The target is a thioredoxin-like protein from Rubritalea, and the sequence used here may be just one domain of it.

Target sequence: MNIIKKLSITLFALLAFSGISLAGDGWMTNIEQALAKAKTSKKPVMVEFTGSDWCPPCIRMHKQVFSKDEFLKKASKGFILVKIDIPNGNKDLRAKNEPVLQKHKVRGVPTVIVFSPEGTELDRFTASSYPDVKSFLAKLKESLKS

The binder is an antibody Fv with a heavy and a light variable domain.

Starting design: VH: QVQLQQSDAELVKPGASVKISCKASGYNLTQSLMHWAKQKPEQGLEWIGYIIADSGATKYNEKFKGKATLTADKSSSTAYMQLNSLTSEDSAVYFCKRSRSSHWGQGTTLTVSS VL: DIQMTQSPASLSVSVGETVTITCRASENIINFLAWYQQKQGKSPQLLVYAASFLEDGVPSRFSGSGSGTQYSLKINSLQSEDFGSYYCQHYYKLPLTFGGGTRLEIK

Computed backbone of the complex, before any changes:
């Protein structure tokens, strides 16, 4: 009886960790989980900080780059993709993610941070400075420089 | 064209402080990390830390905590490194380096002489 | 901290020869390794990043290779402008650390 209850609790904890934080189409929504995945997949992590329903350059970046199949296919080969959104129309999501921006000293959106699998910040930049798939992918490759 | 221009060589006495500047041109200082490194002829290169100019956030090599202080002035596009309580062990060439760049500053030679 | 062991410390070679410099990391750095060239009195310049990507403008006679804990820089058909010092650096985690350097001298 007690052994079965302990196994059930452990199993729930494992399932909770294994099934979380997908924003669809290969985007994760939790940086710590992305870094854990990055260590096993040996990929850097690209984190996009965004205001999906109020930030005009963020909306443009989603339309012109981050939703494009070419971007998703090419970027996911070399990076684990994470989206940290602070929307005005979803107060719970905003409240969850604002501390994440503060922890990483993100003062504006759209901001990208690139991490090594160990969590070392390699690069940080304004996403809208690279407003098309070609220029954005070139910037991501540049982010792998020391 | 990106350029990092560092301040001139310094000759100072032990116990003093010095502030080395690194003026950035050709890019927005607030959109990158600025690294600092120390080089002695016999001991090679050591990483000191970096600053995120936008927020002022810093990370230091533990060896340099309390020795080095990194700051940035966005309005002048200049990063700074202050070195405190100088000893002869601080005599070296100091470089700034923009993250993701092939170029470093030209170096600032610090000589601490009694 | 990750220690970078670079060898050889110095090497005397002639123009036209091929050189290999090695760098060993004390733990897996997953190709987060750069190679720098430094001419005397000058700042370091990036040659290779992510273990094997050549920086724009670097001649194709330079190449980087390796994985895990073992990495190499190869210079084919040395030119007179290739003499100087070479350093590896990891950037996998903080603190960033450099190899001890290799002085490449003309024979």
């Amino acid at each position: 009886m007690n052994i079965i209850k302990k196994l059930s609790i452990t199993l729930f904890a494992l399932l909770a960790f294994s099934g979380i934080s997908l924003a669809g189409d290969g985007w994760m929504t939790n940086i710590e989980q992305a870094l854990a995945k990055a260590k096993t997949s040996k990929k850097p992590v690209m984190v996009e900080f965004t205001g999906s329903d109020w930030c005009p350059p963020c909306i443009r970046m989603h339309k012109q780059v981050f939703s494009k199949d070419e971007f998703l296919k090419k970027a996911s080969k070399g990076f684990i993709l994470v989206k940290i959104d602070i929307p005005n129309g979803n107060k719970d999501l905003r409240a969850k993610n604002e501390p994440v921006l503060q922890k990483h000293k993100v003062r504006g959106v759209p901001t990208v941070i690139v991490f090594s699998p160990e969590g070392t910040e390699l690069d940080r930049f304004t996403a809208s400075s690279y407003p098309d798939v070609k220029s954005f992918l070139a910037k991501l490759k540049e982010s792998l420089k020391s | 064209q990106v350029q990092l221009q560092q301040s001139d060589a310094e000759l100072v006495k032990p116990g003093a402080s010095v502030k080395i500047s690194c003026k950035a041109s050709g890019y927005n200082l607030t959109q990158s990390l600025m690294h600092w490194a120390k080089q002695k002829p016999e001991q090679g290169l050591e990483w000191i830390g970096y600053i995120i100019a936008d927020s002022g956030a810093t990370k230091y090599n533990e060896k340099f905590k309390g020795k080095a202080t990194l700051t940035a002035d966005k309005s002048s596009s200049t990063a700074y490194m202050q070195l405190n309580s100088l000893t002869s062990e601080d005599s070296a060439v100091y470089f700034c380096k923009r993250s993701r760049s092939s170029h470093w500053g030209q170096g600032t030679t610090l000589t601490v002489s009694s | 901290d990750i220690q970078m062991t670079q060898s050889p410390a110095s090497l005397s070679v002639s123009v036209g020869e091929t050189v290999t410099i090695t760098c060993r990391a004390s733990e897996n750095i997953i190709n987060f390794l750069a190679w720098y060239q430094q001419k005397q009195g000058k700042s370091p310049q990036l040659l290779v990043y992510a273990a094997s990507f050549l920086e724009d403008g670097v001649p194709s006679r330079f190449s980087g290779s390796g994985s895990g804990t073992q990495y190499s820089l190869k210079i084919n058909s040395l030119q007179s402008e290739d003499f100087g010092s070479y350093y590896c650096q990891h950037y996998y985690k903080l603190p960033l650390t450099f190899g001890g350097g290799t002085r490449l001298e003309i024979k």

The site spans the target's loop from S116 to E121, the strand from L122 to T126, and the last helix, which runs through K145 into the terminal S146. Target K42, P44, K105 and R107 contribute from other loops. Binder residues are marked heavy or light, and numbering is sequential along each chain rather than by an antibody scheme. All structures and outcomes here are computed, and none has been confirmed by experiment. Each mutant is made from, and compared with, the best design so far, called the parent sequence.

Light Y92L, in CDR-L3, is predicted to bind better. The tyrosine lies against target P117 and E118 and hydrogen-bonds to E118, while its backbone bonds to target S116 and T120. Leucine keeps the backbone bonds and the packing but gives up the bond to E118, and elsewhere heavy A57 leaves target K105. A compact hydrophobic side chain seems sufficient against this loop, though the contacts do not explain the gain. The edit is carried forward.

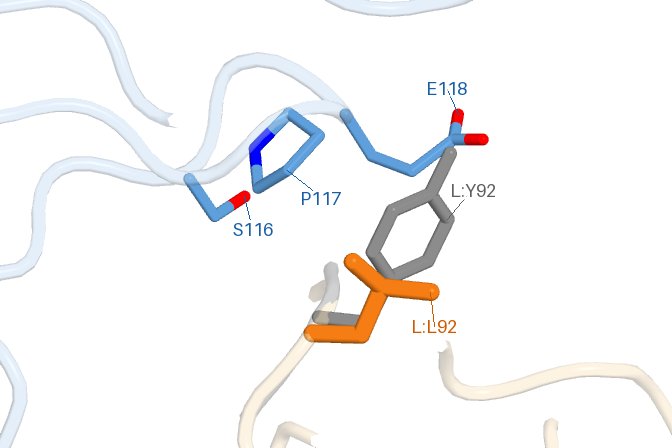
Light Y92L beside target S116, P117 and E118, with the old side chain in gray, the new one in orange and target residues in blue. Each close-up shows one of several predicted models, with close polar atoms joined by dashes; the description keeps to bonds found in a majority of the models.

Heavy S101H, in CDR-H3, gives a poorer predicted binder. The serine only grazes target K145, and the histidine makes similarly faint contact with target E142. Meanwhile heavy L33 loses target D123 and light F32 loses target L122. The larger ring may disturb how both chains sit on the strand while adding little of its own. The parent sequence stays.

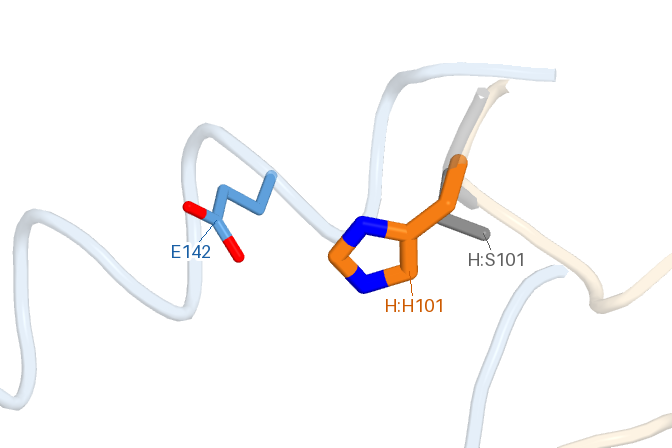
Heavy S101H with target E142.

With heavy D54M, in CDR-H2, the design is predicted to bind far worse. The aspartate sits at the edge of contact with target R107, and the mutant cannot be placed reliably on the target, so there are no new contacts to read. Losing a negative charge near the arginine, or changing the loop's preferred shape, could be responsible, but so faint a contact hardly explains the drop. Heavy D54 is retained.

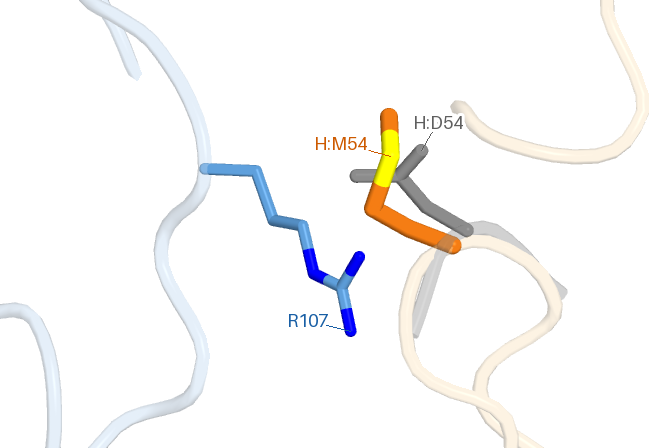
Heavy D54M near target R107, with the mutant laid onto the pose of the parent sequence.

The mutant heavy S55T/light A34D/light E55Y is a much poorer predicted binder. In CDR-H2, heavy T55 rests against target K105 and R107, which the serine only brushed. In CDR-L1, light D34 turns a marginal contact with target S146 into a hydrogen bond. In CDR-L2, light Y55 still touches target K145 but cannot make the glutamate's salt bridge. Light L46 also loses that lysine, heavy L33 loses target E121, and light I30 loses target P117. The broken salt bridge is a plausible cost, as is burying a new carboxylate, but the edits cannot be judged separately. None is kept.

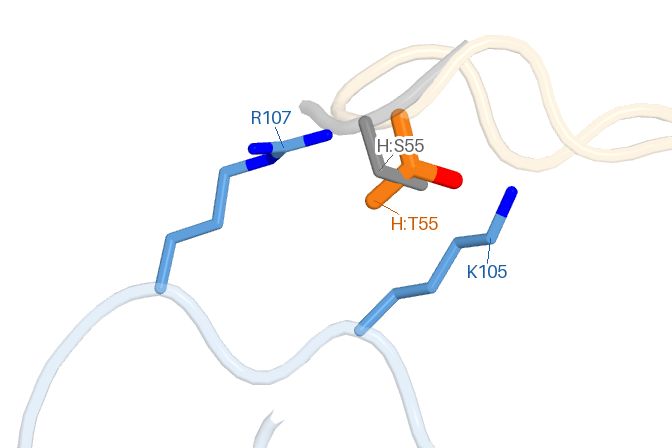
Heavy S55T with target K105 and R107.

Heavy R100S, in CDR-H3, is predicted to bind far better. The arginine lies along the end of the target helix and forms salt bridges with target D123 and E142, but also brings its charge close to target K139. Serine instead hydrogen-bonds to the backbone of target L122, S143 and K145, sits against D123 and S143, and makes a main-chain bond with S146. Heavy S99 gains a hydrogen bond to target D123 and light Y49 meets target L144, although heavy L33 loses D123 and heavy R98 now approaches the like charge of K139. The likely reading is that a small residue lets the loop settle between strand and helix, which outweighs the salt bridges. The edit joins light Y92L in the parent sequence.

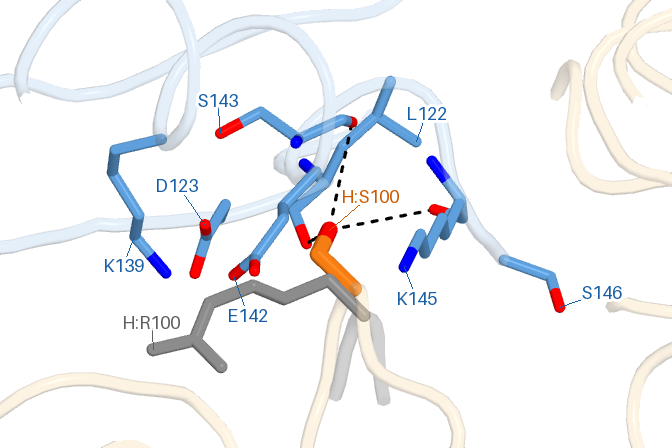
Heavy R100S among target L122, D123, K139, E142, S143, K145 and S146.

Heavy S100W makes a far poorer predicted binder. Tryptophan leans on target D123 and E142 but makes none of the serine's hydrogen bonds. The bond from heavy S99 to target D123 goes too, as does the contact of light Y49 with target L144. Heavy R98 moves away from target K139, evidently without compensating. The indole appears too bulky for the close fit, and serine stays.

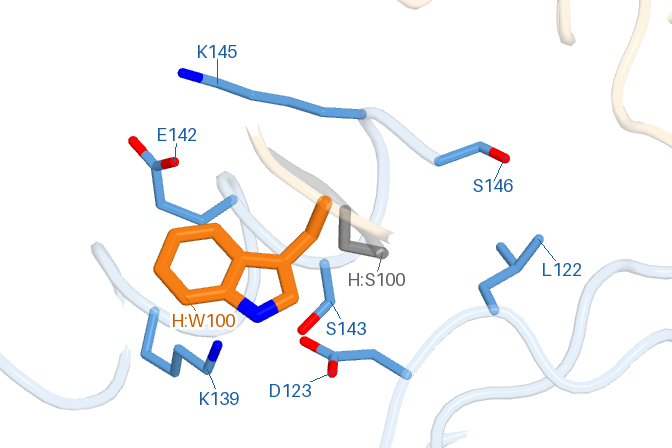
Heavy S100W with target L122, D123, K139, E142, S143, K145 and S146.

Combining heavy S55A/heavy S100Y/light E55K yields a mutant predicted to bind far worse. Heavy A55 touches target K105 where the serine touched R107. Heavy Y100 lies against target K139 and E142, without the bonds to the target backbone, and heavy S99 again loses its bond to target D123. Light K55 replaces a salt bridge with a like charge that scarcely reaches target K145. New hydrogen bonds from heavy Q31 to target T126, and renewed contact of heavy L33 with target D123, do not make up the difference. Both the bulky ring and the charge reversal are suspects, though neither is isolated here. All three edits are dropped.

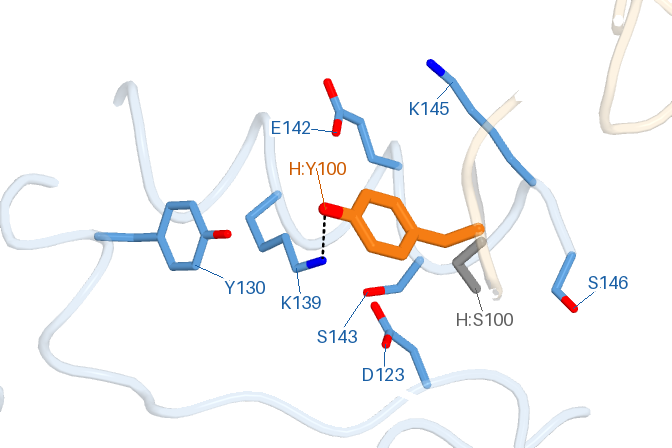
Heavy S100Y with target D123, Y130, K139, E142, S143, K145 and S146.

Heavy Q31I, in CDR-H1, leaves predicted binding about the same. The glutamine skims the target strand from D123 to F125, along with S129 and Y130, whereas isoleucine settles against R124 and F125. Light F53 gains contact with target K141, and heavy S100 loses its bond to the backbone of target K145. The gains and the loss may cancel. The parent sequence keeps glutamine.

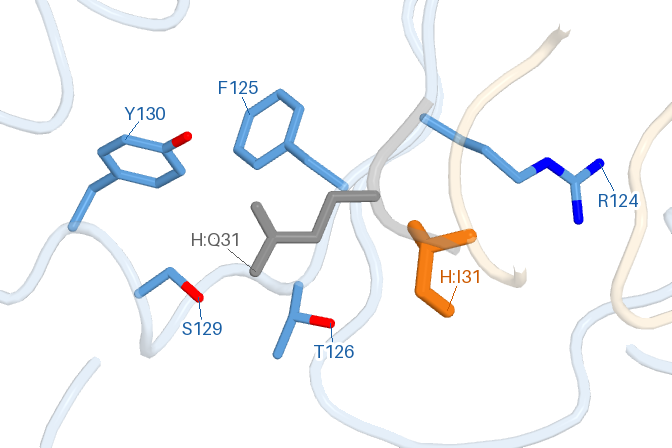
Heavy Q31I beside target R124, F125, T126, S129 and Y130.

For light L96F, in CDR-L3, predicted binding is essentially unchanged. Leucine has no consistent contact with the target, while phenylalanine reaches target T120. Setting a ring against this small polar residue apparently adds little, and the edit is not kept.

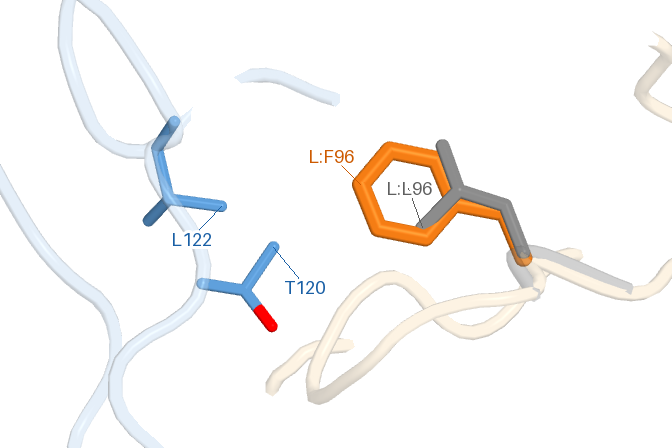
Light L96F near target T120 and L122, with the parent binder laid onto the mutant's pose.

Light L92Y, which restores the starting residue, is predicted to bind about as well as the parent sequence. Both residues bond through their backbone to target S116 and T120 and touch E118. Tyrosine adds contact with target P117, this time with no hydrogen bond to E118. Leucine's earlier advantage thus seems to depend on the surrounding design, which now includes heavy S100, while the backbone bonds persist with either side chain. Leucine remains.

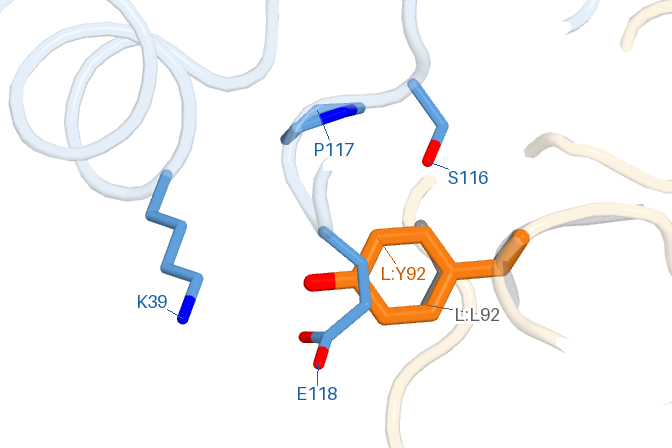
Light L92Y with target K39, S116, P117 and E118.

Heavy Y50W/S100E/S101Y is a far poorer predicted binder. In the parent sequence, heavy Y50 in CDR-H2 just brushes target E121, heavy S101 brushes target K145 and S146, and heavy S100 bonds to the target backbone. The mutant has no trustworthy modelled placement, so its contacts are unknown. Every edit adds bulk, and the glutamate would put a negative charge near target D123 and E142. Crowding and repulsion are reasonable guesses, but no single edit can be blamed, and the set is discarded.

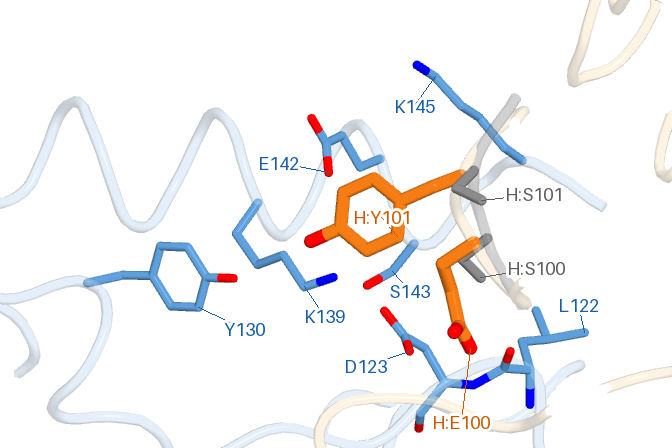
Heavy S100E/S101Y laid onto the pose of the parent sequence, with target L122, D123, Y130, K139, E142, S143 and K145.

Heavy N28T, in CDR-H1, makes no appreciable difference to predicted binding. Neither asparagine nor threonine holds a contact with the target, which fits a position outside the interface. The parent sequence is unchanged.

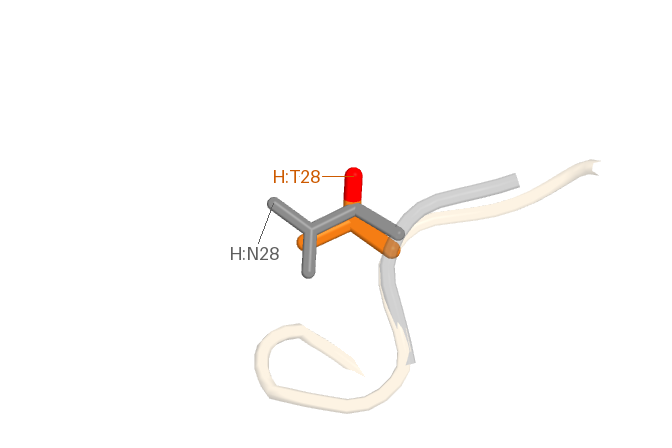
Heavy N28T, with no target residue close enough to be drawn.

The mutant heavy S100G/light I30A/light Y91I is predicted to bind better. Heavy G100 exchanges the serine's network for a backbone hydrogen bond to target K139. In CDR-L1, light A30 keeps contact with target K42 but no longer reaches P117. In CDR-L3, light Y91 bonded to the backbone of target L144 and lay along L144 to S146, whereas isoleucine sits against target L122 and S146. Contacts form between heavy S55 and target K105, heavy S99 and target D123, and light F53 and target K141, while light Y36 and Q89 lose their hydrogen bonds to target S146. Smaller side chains may let the surfaces fit together differently, but the credit belongs to the set. All three edits are carried forward.

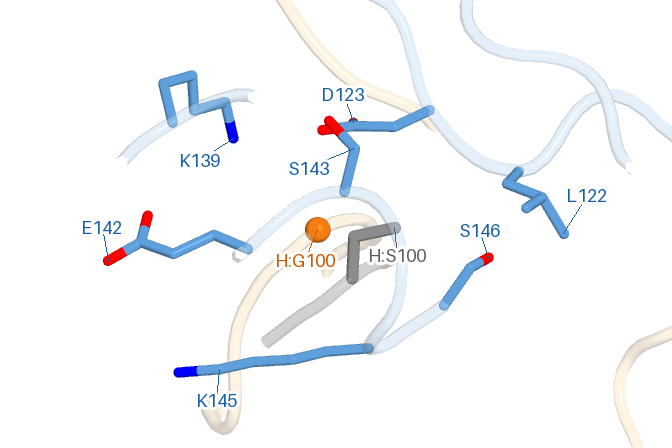
Heavy S100G among target L122, D123, K139, E142, S143, K145 and S146.

After heavy S99K, in CDR-H3, the design is predicted to bind far worse. The serine touches and hydrogen-bonds to target D123. Lysine loses that bond, but lies against target D123 and S143 and bonds to the backbone of L122, S143 and K145, much as heavy S100 once did. Light Y36 regains its bond to target S146 and heavy R98 leaves target K139, while heavy L33 loses target E121 and R124. The long side chain may loosen the heavy chain's hold on the strand or be costly to bury, though the contacts alone do not explain so large a drop. The edit is rejected.

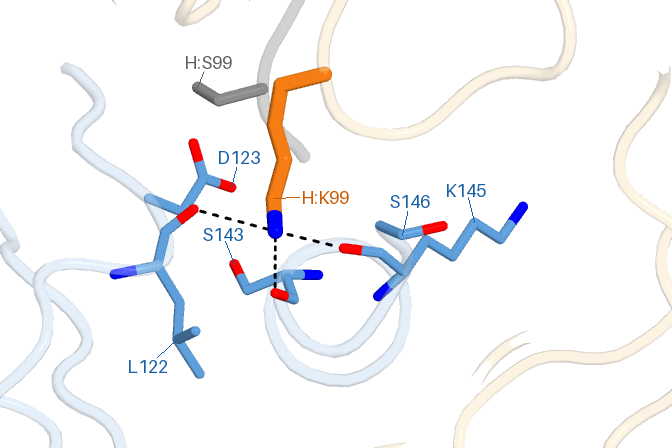
Heavy S99K with target L122, D123, S143, K145 and S146.

The best design overall carries heavy R100G/light I30A/light Y91I/light Y92L relative to the start. It is predicted to bind far better than the starting design, and its interface is modelled with confidence.

Final design: VH: QVQLQQSDAELVKPGASVKISCKASGYNLTQSLMHWAKQKPEQGLEWIGYIIADSGATKYNEKFKGKATLTADKSSSTAYMQLNSLTSEDSAVYFCKRSGSSHWGQGTTLTVSS VL: DIQMTQSPASLSVSVGETVTITCRASENIANFLAWYQQKQGKSPQLLVYAASFLEDGVPSRFSGSGSGTQYSLKINSLQSEDFGSYYCQHILKLPLTFGGGTRLEIK

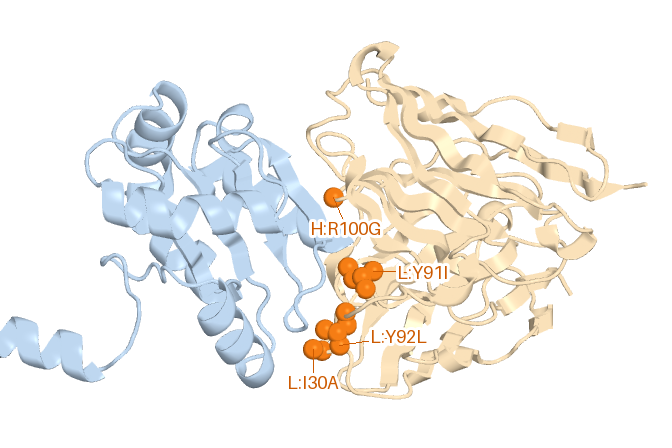
The whole final complex, with the target in pale blue, the binder in pale orange and the side chains that differ from the start as orange spheres.

Above all, the predictions favor small side chains where CDR-H3 meets the target's strand and last helix. At heavy 100, serine does far better than arginine or tryptophan, and glycine belongs to the best combination. At heavy 99, serine bonded to target D123 is strongly preferred to lysine, and at heavy 101 serine is preferred to histidine. Beside this loop, hydrophobic heavy L33 and I52 cover target R124, and aspartate is favored over methionine at heavy 54, near target R107.

On the light chain, the favored design holds target K145 with acidic E55, flanked by light L46 and Y49. Light F32 and I91 provide hydrophobic cover for target L122. Light 92 grips target S116 and T120 through its backbone, with leucine predicted to do at least as well as tyrosine. The edits tried at heavy 28, heavy 31 and light 96 change little. The predictions argue against long, charged or aromatic replacements at heavy 99 to 101 and, less certainly because it was only changed in combination, against removing the charge of light E55. Added contacts alone do not reliably improve predicted binding to this target, which appears to favor a compact CDR-H3 that lets both chains sit close.